# Shaping a nanobody against a protein E-like domain

The target is a surface-adhesin protein E-like domain-containing protein from a Burkholderiaceae bacterium.

Target sequence: MRYLNLIFLVFISSNVLSASWIEVGDAIYVDVNSIKKDKGLVFYSSLENMTTMGLNSVVVTHEANCAKRQVKELNILYYGQPMGQGELVEKKTLNNIKSIEPNTKKYYAMKFACQKAK

The site centres on a strand running from Trp21 to Gly25, with Ser20, Asp26, Ala27 and Tyr29 close by. Flanking it are a loop carrying Pro82 and Met83, and a helical face displaying Tyr108, Lys111, Phe112, Gln115 and Lys116.

The binder is a 117-residue nanobody, numbered sequentially along its chain rather than by an antibody scheme.

Starting sequence: DVQLVESGGGVVQPGGSLRLSCVASGYTISGLSMGWYRQAPGKEREKVAHIVDPEFIAYADSAKGRFTISRDESKNTVYLQMNSLRPEDTAAYYCRASARNTPDYYWGQGTLVTVSS

Modelled complex:
């Protein structure tokens, strides 16, 4: 045995930012750290809390066309606790584009993400 | 623990103005999403205005063009400037704060606004 297995435990100080949920409308949140612009589209995660048995929050990931006020919902994630905490109970993958009605919760989430995108 | 104290309510005539203040303690307002709500007798509480930062402000339709929400971080205070007041603006006005990553809301005790001839 002539060599030492040197395991560098690189503590990946995760440079993945944890979620930073900020309320942007009445009872709707956006993760500030999820907001990204790519090829003229804006990506973001929104959250709403609920009190349905076994499902206490829902996170939706979005691809927005800000100029058209349209979003594609990519994933819907249901969590066992508020604020996207606890176990991921259910995940749905979607591909439908929706027009966003003004002055709705989803409108404020999209407006915030579109305004903050770099 | 965030504490909110409203002031500036009173009795005014239609067309008058009032400025409401909400002084926050226990947290810096730059880390809060804040708003003004109102509740008229026998009605549900409704949002009037909401501020996340100076560049993201939202108003209820009934407030647009008449009310202005603002903040002064040096005084840890949020304001509601109410102009062109109408009798239907008569309500208790409440300041509300939402901190990041929590489902909890912090409410002030309210300040009364009465608009009457």
């Amino acid at each position: 045995m002539r060599y030492l297995n040197l395991i560098f435990l690189v503590f990946i100080s995760s440079n993945v930012l944890s979620a930073s949920w900020i309320e942007v409308g009445d009872a709707i949140y956006v993760d500030v750290n999820s907001i990204k612009k790519d090829k003229g589209l804006v990506f973001y995660s929104s959250l709403e809390n609920m009190t349905t048995m076994g499902l206490n929050s829902v996170v939706v990931t979005h691809e927005a066309n800000c100029a058209k006020r349209q979003v594609k919902e990519l994933n819907i994630l249901y969590y066992g606790q508020p604020m996207g905490q606890g176990e991921l109970v259910e995940k749905k993958t979607l591909n439908n584009i929706k027009s966003i009605e003004p002055n709705t919760k989803k409108y404020y989430a999209m407006k915030f993400a579109c305004q903050k995108a770099k | 623990d965030v504490q909110l104290v409203e002031s500036g309510g009173g009795v005014v005539q239609p067309g008058g103005s009032l400025r409401l203040s909400c002084v926050a303690s226990g947290y810096t307002i730059s880390g809060l999403s804040m708003g003004w709500y109102r509740q008229a007798p026998g009605k549900e509480r409704e949002k009037v205005a909401h501020i996340v930062d100076p560049e993201f402000i939202a108003y209820a339709d009934s407030a647009k063009g008449r009310f202005t929400i603002s903040r002064d971080e040096s005084k840890n205070t949020v304001y509601l400037q109410m102009n062109s007041l109408r009798p239907e603006d008569t309500a208790a006005y409440y300041c509300r704060a939402s901190a990041r990553n929590t489902p909890d809301y912090y409410w002030g005790q309210g300040t009364l606004v009465t608009v009457s001839s």

Its CDR1 loop meets the target's strand, CDR2 spans strand and helix, and CDR3 reaches from the strand to the Pro82 loop. All structures and binding effects here are computed predictions, not measurements. Each design mutates the current lead, the best binder so far, and is compared with it.

## The loops around the central strand

The first design combines Arg100Gly and Asn101Gly in CDR3, and the modelled interface deteriorates sharply. In the lead, Arg100 hydrogen-bonds to the target's Ser20 and rests against Ile22, while Asn101 bonds to the backbone of Ala19 and Trp21. With glycines, the binder has no reliable placement. Losing both side chains probably also leaves the loop too flexible.

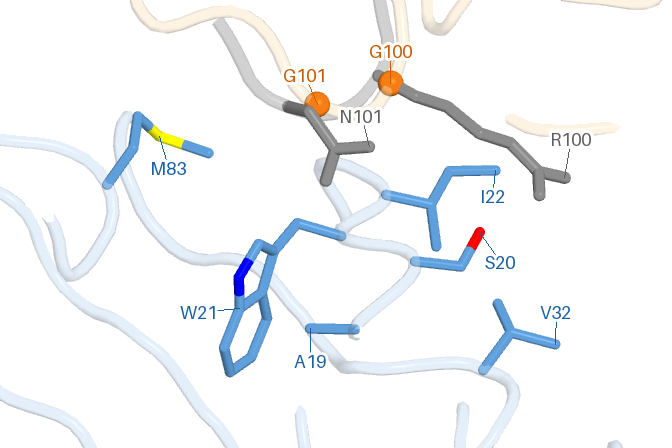
Arg100Gly and Asn101Gly near target Ser20, Trp21 and Ile22, with old side chains gray, new ones orange and target residues blue. Here and below, any dashes link polar atoms that lie close in one sampled model; the discussion ignores those that don't recur across predictions.

Val52Phe in CDR2 with Pro103Ala in CDR3 also brings a large deterioration. Val52 nestles among the target's Ile22, Val24 and Phe112, and Pro103 lies against Pro82 and Met83. No convincing complex emerges. A phenyl ring may be too big for the valine's space, though the proline's loss could contribute.

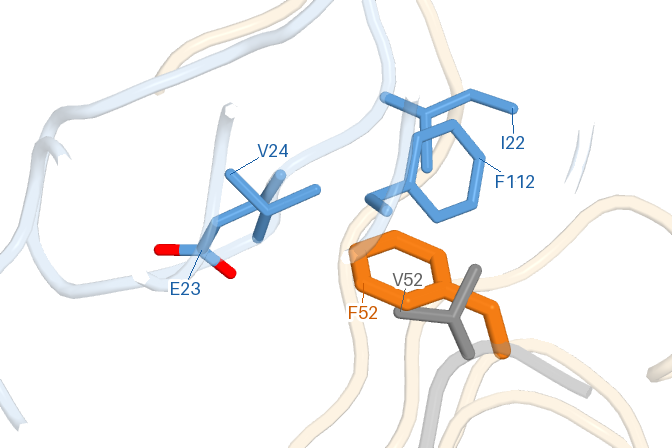
Val52Phe beside target Ile22, Val24 and Phe112.

With Asp53Asn in CDR2 and Ser98Pro in CDR3, the modelled interface deteriorates badly, and the binder's position becomes uncertain. The lead's Asp53 forms a salt bridge with target Lys116, and its Ser98 sits against Glu23. Asparagine removes the charge and proline restricts the backbone, so either could be responsible.

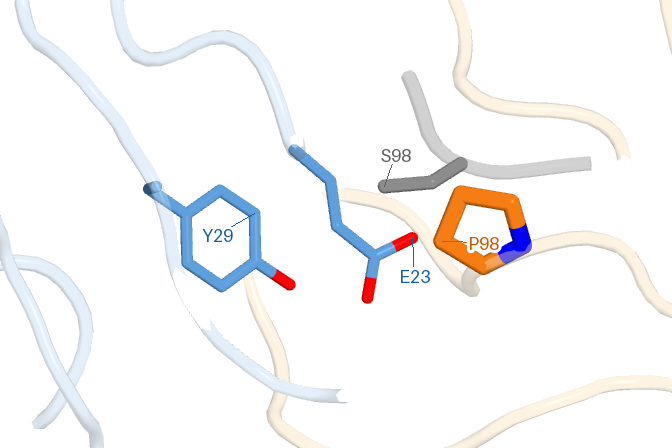
Ser98Pro near target Glu23 and Tyr29.

Next come Arg100Thr and Pro103Ala, and the modelled interface deteriorates. Thr100 only grazes the target's Ser20, Trp21 and Ile22, giving up arginine's hydrogen bond and close fit. Ala103 still reaches Met83 but no longer Pro82. Both smaller side chains appear to leave target surface uncovered.

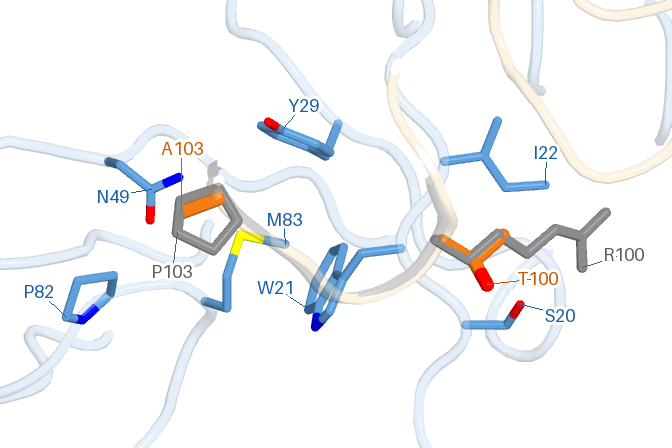
Arg100Thr and Pro103Ala with target Ser20, Ile22, Pro82 and Met83.

On its own, Pro103Ile makes the modelled interface deteriorate. Isoleucine keeps contact with the target's Pro82 but loses Met83, the reverse of alanine. Being nonpolar is apparently not enough here: proline's compact ring, or the bend it gives the loop, seems to be what lets it meet both.

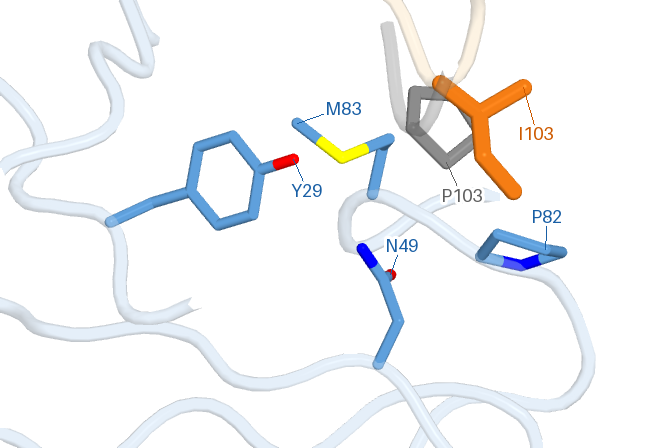
Pro103Ile beside target Pro82 and Met83.

The CDR3 pair Ser98Glu and Tyr105Arg causes a steep deterioration, leaving the binding arrangement unresolved. Both original residues touch the target's Glu23, and Tyr105 hydrogen-bonds to it. Glutamate at 98 could repel that acid. Arginine at 105 could in principle attract it, but sacrifices the flat aromatic ring.

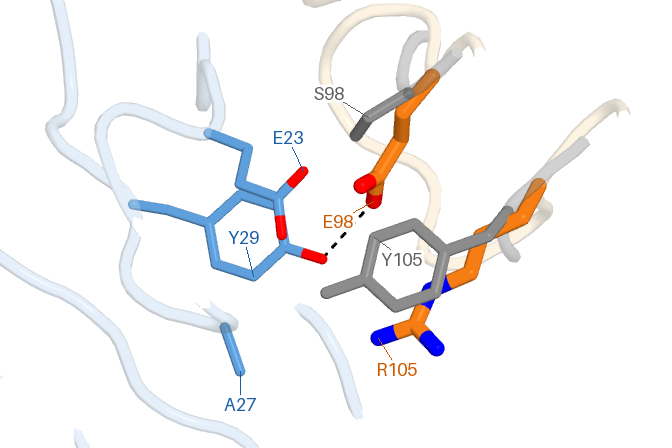
Ser98Glu and Tyr105Arg near target Glu23, Ala27 and Tyr29.

When Asp53Ala accompanies Asn101Tyr, the modelled interface again deteriorates greatly, with no dependable placement. Alanine cannot form the salt bridge to target Lys116. Tyrosine replaces a small amide, well suited to bonding with the target's backbone around Trp21, with a bulky ring. The two effects cannot be separated.

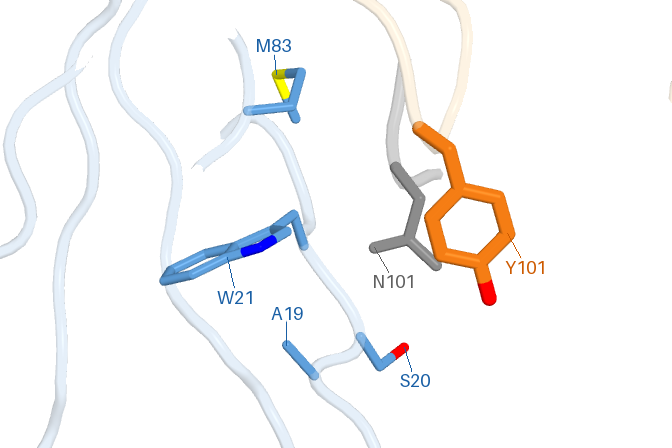
Asn101Tyr near target Ala19, Trp21 and Met83.

Ser98Lys with Asn101Met produces another severe deterioration, and the binder finds no well-defined position. Lysine might be expected to suit the target's Glu23, but it is far longer than the serine that sits there. Methionine, meanwhile, lacks the amide that asparagine offers the target's backbone.

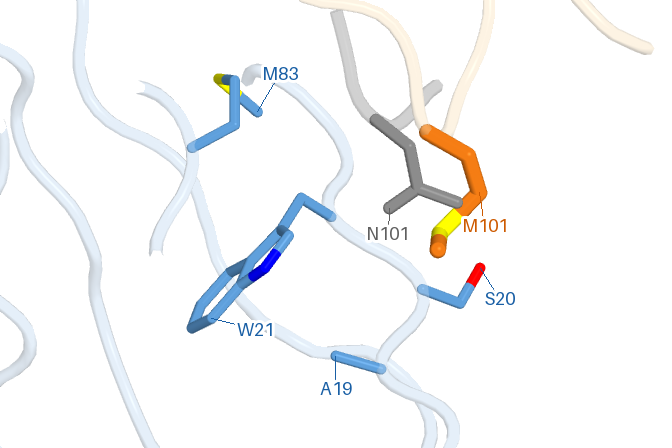
Asn101Met near target Ala19, Trp21 and Met83.

## From Tyr29 across to the helix

With Thr102Ser and Tyr105Phe in CDR3, the modelled interface improves. Thr102 only brushes the target's Tyr29 and Met83, whereas Ser102 hydrogen-bonds to Tyr29 through its backbone. Phe105 gives up the hydrogen bond to Glu23 but lies against both Glu23 and Ala27.

Elsewhere, the binder's framework Lys47 gains a hydrogen bond to target Tyr108, its His50 trades packing against Glu23 for a new hydrogen bond to it, and its Arg96 loses a salt bridge to Asp26. Slightly trimmed side chains may let the loop settle differently, though neither mutation can claim the gain alone. This design becomes the current lead.

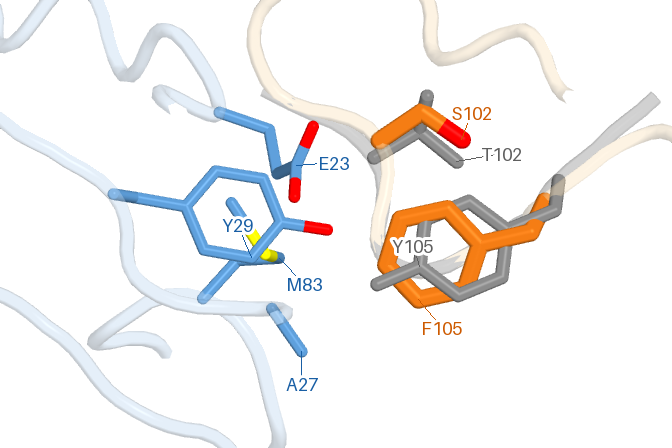
Thr102Ser and Tyr105Phe with target Glu23, Ala27, Tyr29 and Met83.

The modelled interface improves again with Ala58Ile in CDR2. Both residues contact Tyr108 on the target's helix, but isoleucine presumably covers more of the ring than alanine's methyl group can. The gain comes even though the binder's Phe56 loses touch with target Val24. Ile58 joins the current lead.

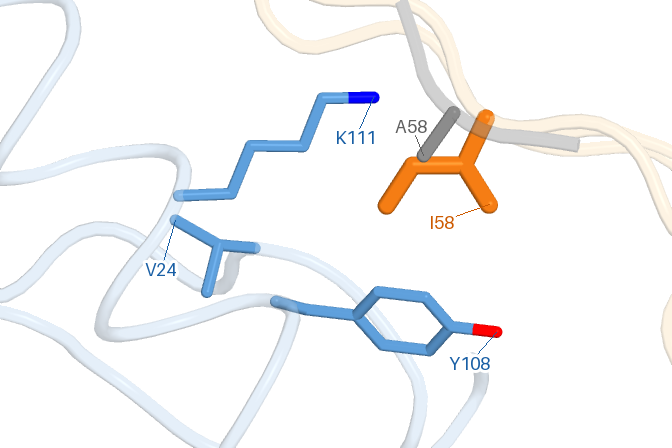
Ala58Ile beside target Val24, Tyr108 and Lys111.

Ser33Asn in CDR1 with Ile58Tyr makes the modelled interface deteriorate substantially. Ser33 hydrogen-bonds to the backbone of target Glu23, while Asn33 only skims Ile22 and Glu23. Tyr58 reaches Lys111 as well as Tyr108, but the whole binder shifts. Its Lys47 exchanges links to the target's Asp26 and Tyr108 for a bond to the Val24 backbone, and its Lys64 ends up near the like-charged Lys111. One or both replacements may be too large for the original fit.

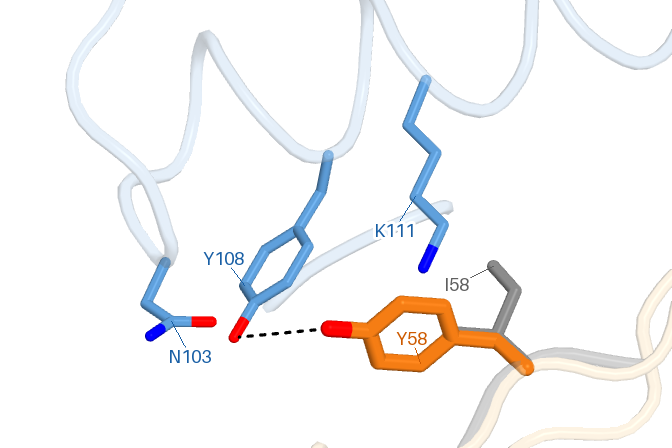
Ile58Tyr near target Tyr108 and Lys111, with the old binder laid onto the new pose.

Combining Phe56Ser in CDR2 with the reversion Phe105Tyr, the next design sees the modelled interface deteriorate. Phe56 lies against the target's Lys111 and Phe112; serine retains Phe112 and hydrogen-bonds to Lys116 instead. Tyr105 makes no consistent contact, and the binder's Lys47 lets go of target Asp26 and Tyr108. New contacts nearby apparently cannot make up for the lost aromatic packing.

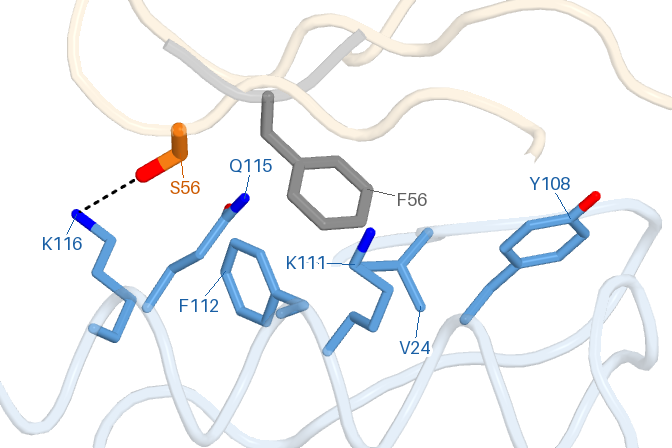
Phe56Ser beside target Lys111, Phe112 and Lys116.

## Around Glu23 and along the strand's edge

Ser33Lys plus Asn101Arg yields a large deterioration in the modelled interface. Lys33 forms salt bridges with the target's Glu23 and Asp26, but loses serine's bond to the Glu23 backbone. Arg101 abandons the Trp21 backbone and merely grazes Met83. The result suggests that added charge pairs are a poor substitute for close backbone hydrogen bonds.

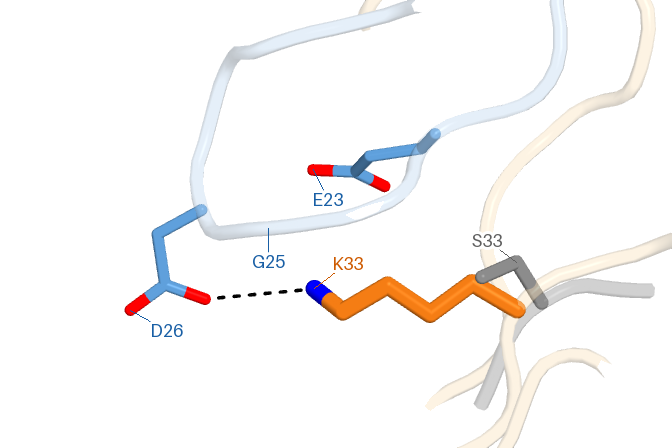
Ser33Lys near target Glu23, Gly25 and Asp26.

The modelled interface deteriorates heavily with Ser98Leu and Arg100Ser, and no trustworthy complex is predicted. In the current lead, Ser98 only lightly touches target Glu23 and Tyr29, yet that need not mean there is room for leucine. Serine at 100 may also be too short to cover Ile22 as arginine does.

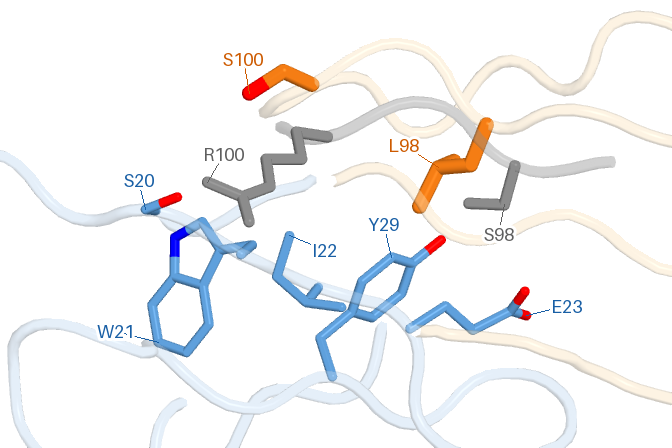
Ser98Leu and Arg100Ser near target Ser20, Ile22, Glu23 and Tyr29.

Asp53Ile with Phe105Trp leads to a deterioration. Trp105 preserves the contacts with target Glu23 and Ala27 and adds hydrogen bonds to Glu23 and Tyr29. Ile53, however, swaps the Lys116 salt bridge for contact with Phe112. The binder's Lys47 and His50 also lose hydrogen bonds to Tyr108 and Glu23, respectively. These losses may outweigh whatever tryptophan offers.

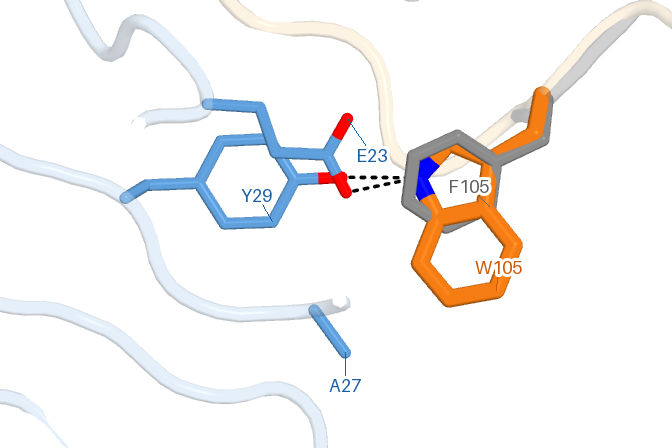
Phe105Trp beside target Glu23, Ala27 and Tyr29.

After Ser98Gly and Asn101Lys, the modelled interface deteriorates markedly. Gly98 has no lasting contact, and Lys101 leaves the target's Trp21 backbone to brush Met83, as arginine does. The binder's Ser102 also loses target Tyr29, and its Pro103 loses Met83. This spreading loss suggests that the mutated residues help hold CDR3 in shape.

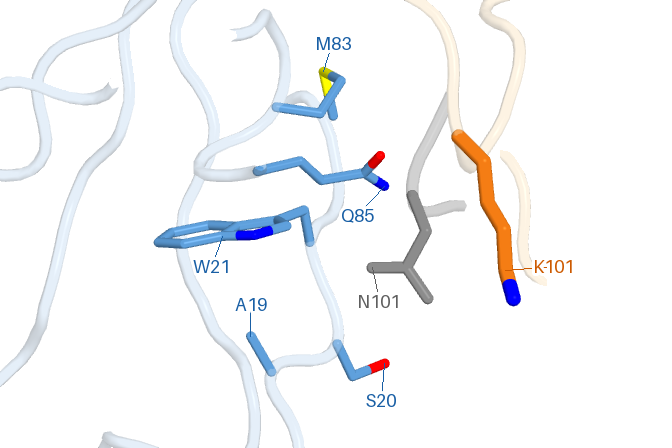
Asn101Lys near target Trp21, Met83 and Gln85.

Asp53Pro, paired with Arg96Glu in CDR3, makes the modelled interface deteriorate drastically, and the binder's placement is again uncertain. The original residues form salt bridges with the target's Lys116 and Glu23, respectively. Proline removes one charge, while glutamate reverses the other, probably turning attraction into repulsion.

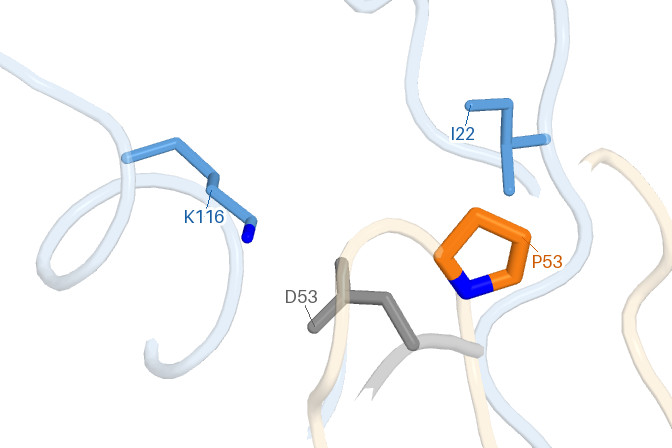
Asp53Pro near target Ile22 and Lys116, with the variant laid onto the earlier design's pose.

With Ser33Thr and Arg100Pro, the modelled interface improves. Threonine keeps serine's contact with target Glu23 and the hydrogen bond to its backbone, while adding a methyl group. Proline stays against Ile22 but drops arginine's bond to Ser20, and the binder's His50 loses a bond to Glu23. The contacts alone do not explain the gain; proline may stiffen the loop in a useful shape, or threonine may fit more snugly. Both mutations are carried forward.

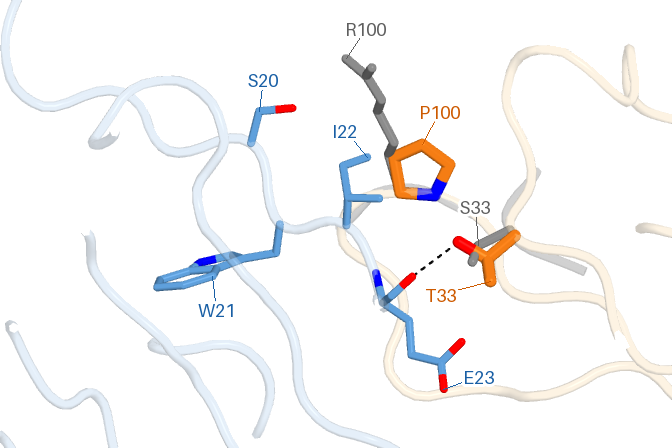
Ser33Thr and Arg100Pro with target Ser20, Ile22 and Glu23.

## What this target wants from a binder

The best design overall carries Ser33Thr, Ala58Ile, Arg100Pro, Thr102Ser and Tyr105Phe. Its modelled interface is confidently predicted and greatly improved over the start.

Final sequence: DVQLVESGGGVVQPGGSLRLSCVASGYTISGLTMGWYRQAPGKEREKVAHIVDPEFIIYADSAKGRFTISRDESKNTVYLQMNSLRPEDTAAYYCRASAPNSPDFYWGQGTLVTVSS

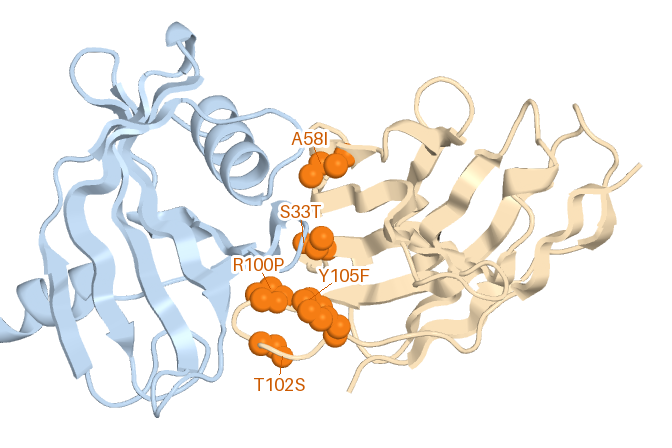
The final complex, with the target pale blue, the binder pale orange and side chains that differ from the start as orange spheres.

Along the target's strand, the predictions favor compact polar residues that bond to the backbone: the binder's Thr33 at Glu23 and Asn101 at Trp21, with small Ser98 also against Glu23. Every design replacing Asn101 or Ser98 fares much worse, though each carries a second mutation.

Around that core, they favor nonpolar side chains of the right shape. The binder's Pro100 covers target Ile22, Pro103 spans Pro82 and Met83, and Phe105 meets Glu23 and Ala27, while Ser102 bonds to Tyr29. Toward the helix, the binder's Val52 contacts Val24 and Phe112, Phe56 lies across Tyr108, Lys111 and Phe112, and Ile58 rests on Tyr108. Only the preferences for Ile58 over alanine and Pro103 over isoleucine are tested in isolation.

The favored charge pairs join binder Asp53 to target Lys116, Arg96 to Glu23, and Lys47 to Asp26. The predictions argue against removing or reversing the charges at 53 and 96, putting glycines in CDR3, or placing long or bulky side chains at 33, 52, 98 and 101, even where they promise an extra salt bridge.